Edits to a minibinder against a beta-lactamase hydrolase-like protein

The target was the phosphatase-like domain-containing beta-lactamase hydrolase-like protein from Sphingomonadales.

Target sequence: MNRFKRLNSEIAVSPQLSVEDVKEAARQGFRYIINNRPDGESPNQPAGSVIEAAAKEEGLGYIAIPVRAGGLDEKAVVAMAETLKKADKPILAYCFSGTRSAFLWALASAATGESEADILFAEAANAGYDLSPIMALVDSLSESAQAK

Starting binder: SEEELSEEEREKLEIKLFKKVSKEVVKLFRKLKREEGGSGEGSSESSNMELFFRLIREWNKKVRKYWRQFQ

The two are predicted to dock like this:
């Protein structure tokens, strides 16, 4: 079962991971887990610490960069941009459905000038994620970063 | 707090909220860009990152405002 939705060769996004999903990610060659889901969003949600322990057992890196429902935190975008740059690839990022992870990836990538908006939209669409809710913001950030 | 939305319902509300807020934030972004570029005020003192962080803070404020209204 391929729950990991590849955005490009360096990163995939996913719905909530289980411990078994972390083992599968390791078998598929992922090197780093980004947890974008705040603890306690649902009663049966694995704690981030459980996923972190599973990642460490498999030799994967791990960071929690929680993105609250509908919120964009300046610190989260900065942390995401830094992690996308420094972490061993490929990276697997997750939240409830992968949508927040994909949105955060797109915003961080656009803000740093690492990728053009058209590429980000195409990569997200190929992975099954619709960036239209944030499209104008991604465009604007990409234009601003490029106009340096 | 006693009424719990399903995870799917929460996801739908988040997407609606992002769409609503995105329209408002983009209008602010375009206004700020016009003022920065059209007034002759160079970008030398204001960095593109500073503009970006202002927009993220405004986005977050609007999301929190509307999110409370959706709940």
């Amino acid at each position: 079962m391929n729950r990991f939705k590849r955005l490009n060769s360096e990163i995939a996004v996913s719905p909530q991971l289980s411990v078994e999903d972390v083992k599968e990610a390791a078998r598929q060659g992922f090197r780093y887990i980004i947890n974008n889901r705040p603890d306690g969003e649902s009663p049966n949600q694995p704690a981030g610490s459980v996923i972190e322990a599973a990642a460490k057992e498999e030799g994967l890196g791990y960071i929690a960069i929680p993105v609250r429902a509908g919120g964009l935190d300046e610190k989260a975008v900065v942390a995401m941009a830094e992690t996308l740059k420094k972490a061993d690839k490929p990276i697997l990022a997750y939240c409830f459905s992968g949508t927040r992870s994909a949105f955060l990836w797109a915003l961080a990538s656009a803000a740093t000038g690492e990728s053009e908006a058209d590429i980000l939209f195409a990569e997200a669409a190929n992975a099954g994620y619709d960036l239209s809710p944030i499209m104008a913001l991604v465009d604007s950030l990409s234009e601003s970063a490029q106009a340096k | 707090s006693e009424e719990e939305l399903s995870e799917e319902e929460r996801e739908k509300l988040e997407i609606k909220l992002f769409k609503k807020v995105s329209k408002e934030v983009v209008k602010l972004f375009r206004k700020l860009k016009r003022e920065e570029g059209g007034s002759g005020e160079g970008s030398s003192e204001s960095s593109n990152m500073e503009l970006f962080f202002r927009l993220i803070r405004e986005w977050n404020k609007k999301v929190r405002k509307y999110w409370r209204q959706f709940q």

All structures here were modeled and all outcomes predicted from those models, with nothing measured.

The first candidate, W59F+V63F, left predicted binding about the same. On the binder's second helix, W59 had rested against the target's L72, I134 and L137. The smaller phenylalanine kept only L137, while F63 extended from target G70 to G71. The starting design remained the running best.

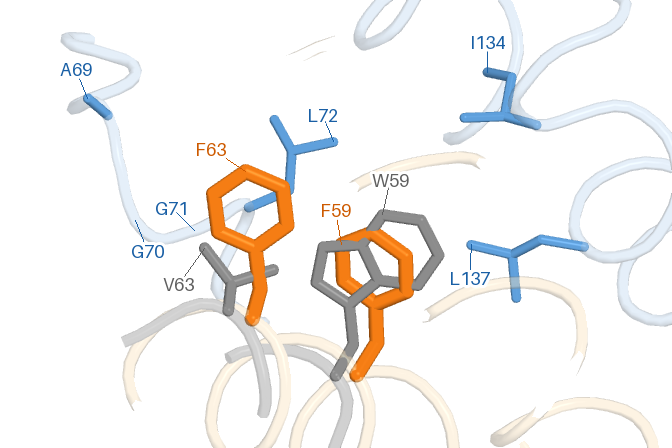
W59F+V63F near target G70, G71, L72, I134 and L137, with old side chains gray, new ones orange and target residues blue. Here and below, any dashes link polar atoms that lie close in one sampled model; the discussion ignores those that don't recur across predictions.

V63F alone was neither favored nor disfavored by the calculation and was dropped. The ring touched target A69 as well as G70, but extra bulk over this loop apparently bought little.

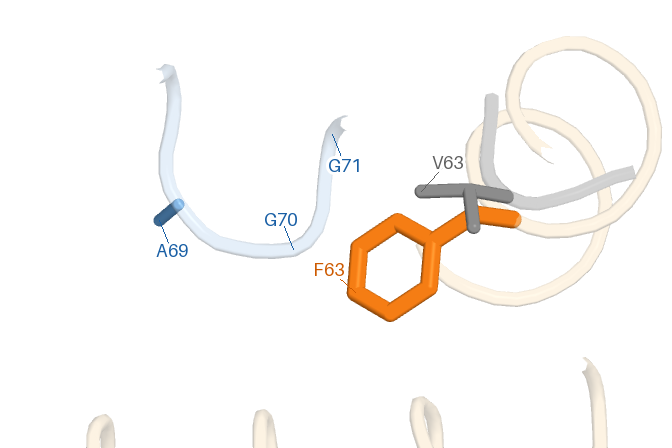
V63F beside target A69, G70 and G71.

N48H+I56K was expected to reduce affinity and was set aside. Binder N48 had met target S144, and I56 had lain across target L72, D73 and E74. The variant could not be placed reliably, so one can only suspect that lysine's charge suited the spot beside L72 poorly.

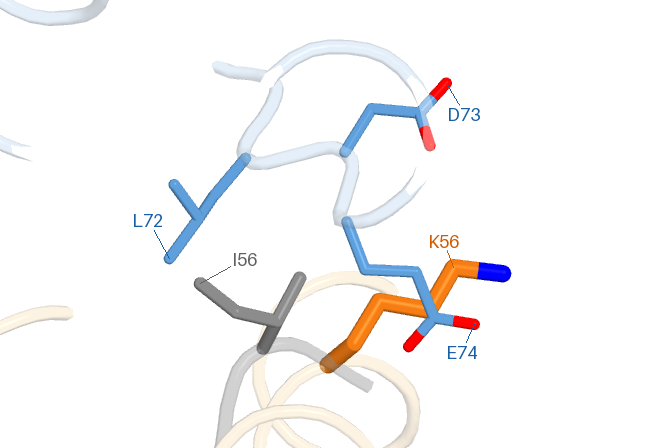
I56K with target L72, D73 and E74.

E11Y+S22P was predicted to destabilize the complex and was discarded. On the first helix, E11 had hydrogen-bonded to target S97 and T99, and S22 to the backbone of target P133. No dependable model emerged, but tyrosine removes a compact hydrogen-bond acceptor and proline tends to break helices, so either could have been responsible.

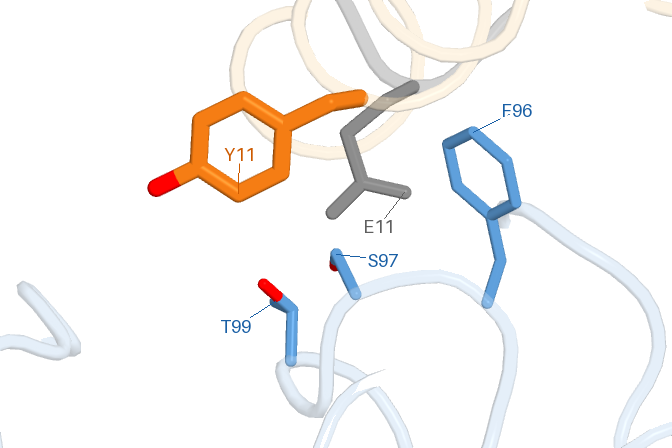
E11Y with target F96, S97 and T99.

The calculation favored E14Q+W59F, which became the running best. Binder E14 gave up its salt bridge to target R100, while the glutamine still touched that arginine and hydrogen-bonded to the target's A69 backbone, something its amide can do as a donor. F59 held target L72 and L137 but lost I134. Since W59F had appeared earlier without benefit, E14Q was the likelier contributor, though it was never tried alone.

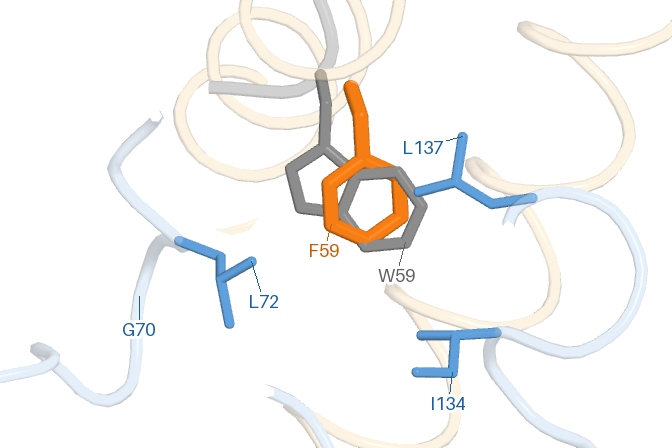
W59F among target G70, L72, I134 and L137.

With R10F+V63S, expected affinity hardly moved, and the running best stood. Binder R10 had only grazed target E41, whereas phenylalanine settled against E41 and A69. Serine at binder position 63, like the valine before it, just brushed target G70. Both positions seemed tolerant.

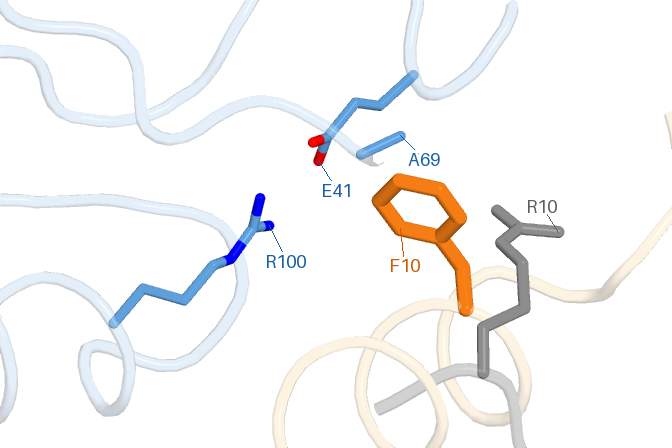
R10F near target E41, A69 and R100.

R10Y+R30L+N48L was expected to be a much weaker binder and was not kept. The two arginines had made only glancing contact with target E41 and S140, while N48 had hydrogen-bonded to the target's S144 backbone. Three polar side chains became more hydrophobic at once, but without a trustworthy placement the contacts could not explain the decline.

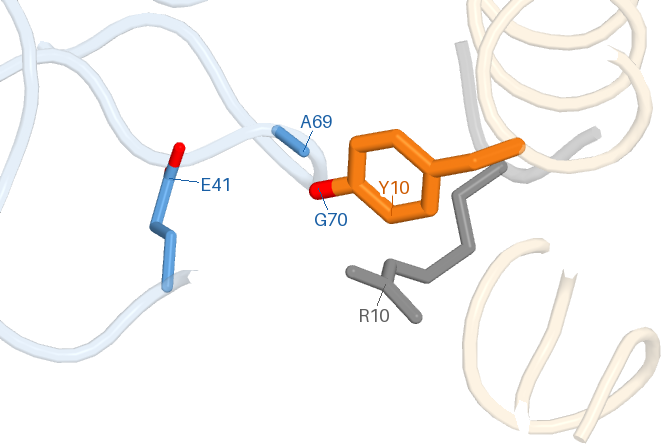
R10Y near target E41, A69 and G70, with the variant overlaid on the earlier design's pose.

K19R was predicted to boost binding and was carried forward. Like lysine, arginine lay against target P133 and kept the backbone hydrogen bond to it, but it also hydrogen-bonded to target S132. Across the binder, R64 gained a backbone bond to target G70. This single edit suggested that the broader guanidinium group suited the polar loop around S132.

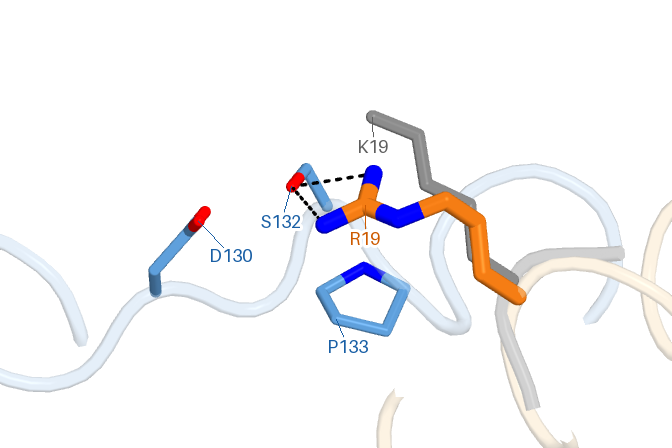
K19R beside target D130, S132 and P133.

F18M+E45R+I56L was expected to enhance affinity and became the running best. Binder M18 kept the phenylalanine's contacts with target F103 and I134 but released L72. Leucine 56 picked up target L72 and kept D73, leaving E74, V77 and L137. Binder E45 had had no lasting partner, whereas arginine hydrogen-bonded to the backbone of target T112 and A145. Its long reach and hydrogen-bond donors plausibly helped, although the credit could not be divided.

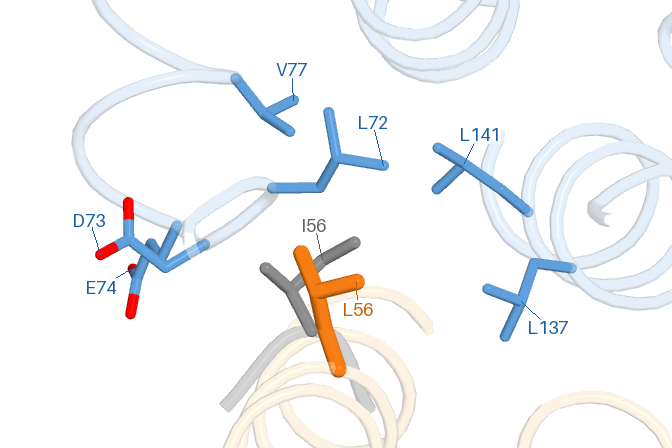
I56L among target L72, D73, E74, V77, L137 and L141.

S22N+F29I+N48L was predicted to stabilize the complex and was adopted. Binder S22 had by then only skimmed the target, while the longer asparagine leaned on target P133 and hydrogen-bonded to the backbone of M135 and A136. I29 sat more loosely at target S140 than phenylalanine had, and L48 stayed against target S144. The new hydrogen bonds offered a possible explanation, and N48L was evidently not harmful in every setting.

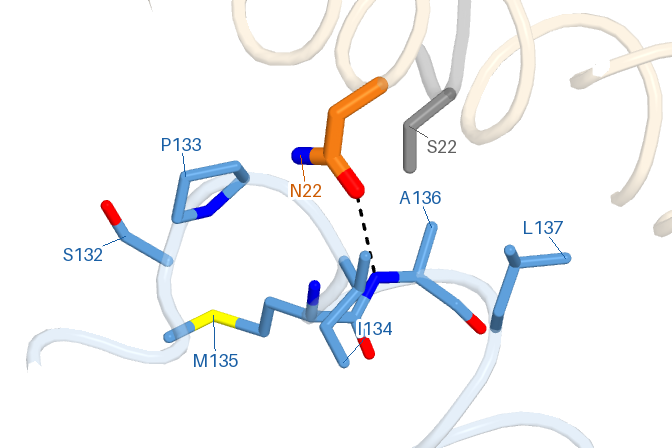
S22N along the target stretch from S132 to L137.

E7Q+N22S+L56P was strongly disfavored by the calculation and was dropped. Binder Q7 replaced a like-charge approach to target E41 with a hydrogen bond but forfeited the salt bridge to target R37. Serine 22 lost asparagine's backbone bonds, and proline 56 gave up target L72 and D73, scarcely reaching E74. The whole binder shifted, perhaps because proline distorted its second helix.

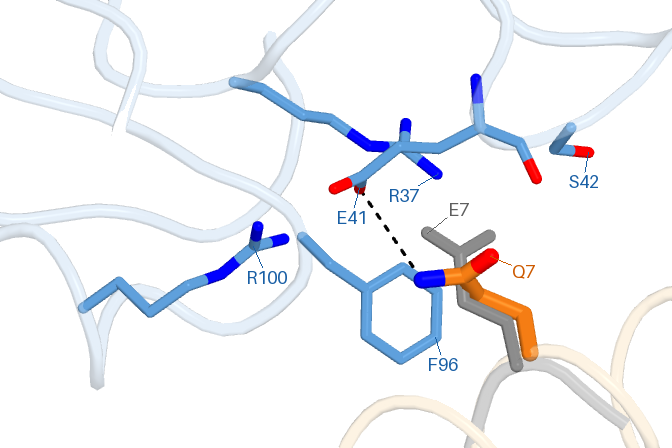
E7Q with target R37, E41, S42, F96 and R100.

R19V+R45K+L56M was predicted to diminish binding sharply, leaving the running best in place. Binder R19 had by now formed a salt bridge with target D130, which valine could not make. K45 lost arginine's hydrogen bonds, by then made to the backbone of target A110 and A111, so positive charge alone seemed insufficient there. M56 slid off target L72 toward V77 and L137.

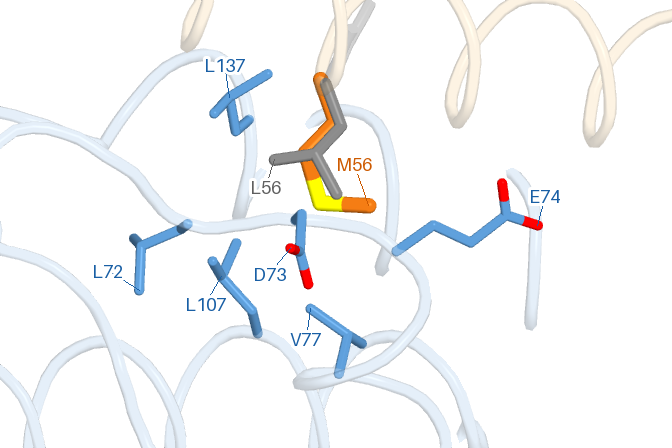
L56M among target L72, D73, E74, V77, L107 and L137.

A much weaker binder was expected from K33L+S43P+R45Y, which was not retained. Binder L33 lost lysine's salt bridge to target E143, and proline in the binder's loop gave up faint contacts with target A147 and K148. Y45 merely brushed target A111, without arginine's backbone bonds. The loss of these polar links was the probable cost.

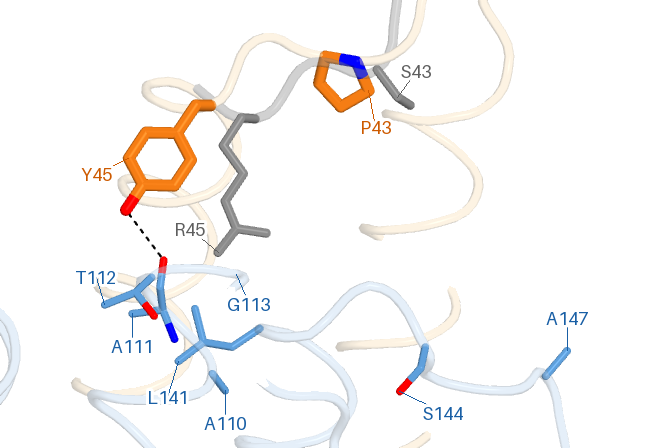
R45Y and S43P near target A110, A111, T112, S144 and A147.

E11D+L56M+R64G was expected to reduce affinity greatly and was discarded. Binder D11 still touched target F96 and hydrogen-bonded to S97, but nearby E7 lost its salt bridge to target R37. M56 again left target L72. G64 lost a light touch on target G70, and glycine may also have loosened the helix.

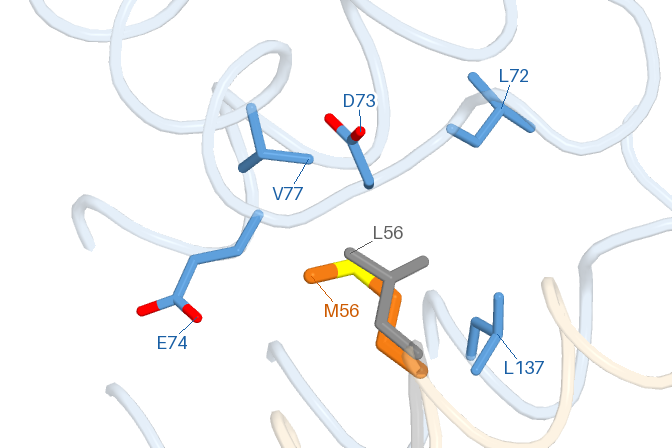
L56M with target L72, D73, E74, V77 and L137.

E11T+N60L+R64K was predicted to destabilize the complex severely and was set aside. Its binding position was too uncertain to read. Leucine's side chain could not have reproduced binder N60's hydrogen bond to the target L72 backbone, and threonine may have been too short to reach target S97. R64K kept the charge near target G70.

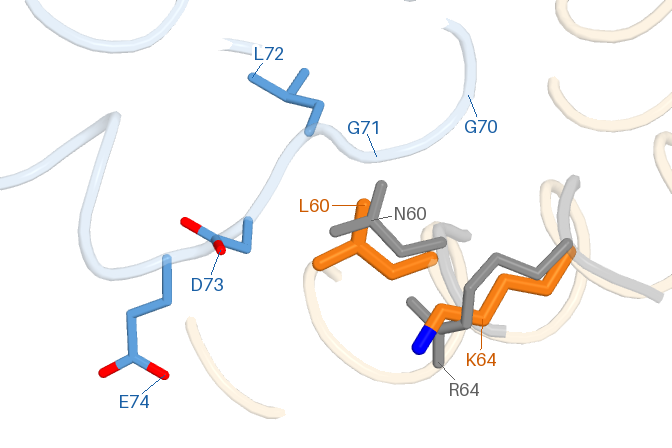
N60L and R64K beside the target stretch from G70 to E74.

V25I+Q69P was favored by the calculation and was kept. Binder I25 rested on target A136 as valine had, with slightly more hydrophobic bulk. Position 69, near the binder's C terminus, had no steady partner before or after, and binder R57 lost its salt bridge to target E74. The contacts did not clearly account for the gain.

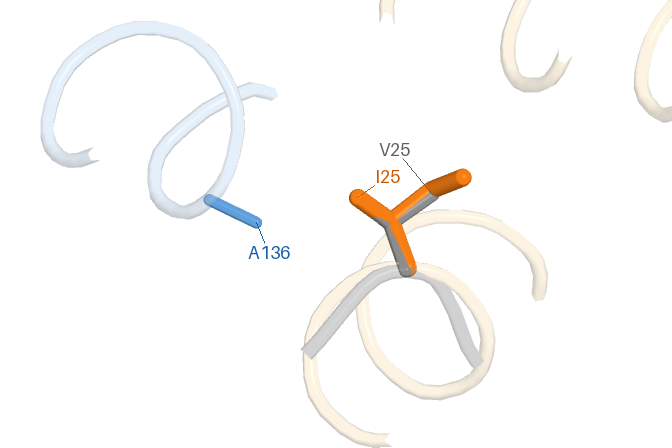
V25I against target A136.

That candidate was the best overall, expected to be a much stronger binder than the start, with a confidently modeled interface. It carried E14Q+F18M+K19R+S22N+V25I+F29I+E45R+N48L+I56L+W59F+Q69P.

Final binder: SEEELSEEEREKLQIKLMRKVNKEIVKLIRKLKREEGGSGEGSSRSSLMELFFRLLREFNKKVRKYWRPFQ

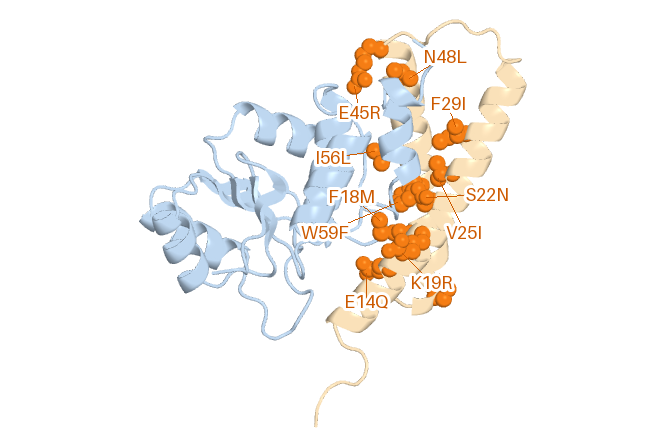
The final complex, with the target pale blue, the binder pale orange and side chains that differ from the start as orange spheres.

Taken together, the predictions favored two intact helices with a hydrophobic face held by polar anchors. On that face, binder I15 and M18 covered target F103, I25 and I29 met target A136, F52 and F59 shared target L137, and L56 lay on target L72. Among the anchors, the models favored arginine at binder position 19 for the target's D130 to P133 loop, along with glutamates at 7 and 11 for target R37 and S97. They also favored side chains able to hydrogen-bond to exposed target backbone: N22 at M135 and A136, R45 at A110 and A111, and N60 at L72. Binder positions 10 and 63 appeared to offer little.

Disfavored candidates put proline or glycine inside a helix, removed polar anchors, or placed lysine or methionine at binder position 56. Those edits always came in combination, so the predictions caution against them without fixing the cost of any one.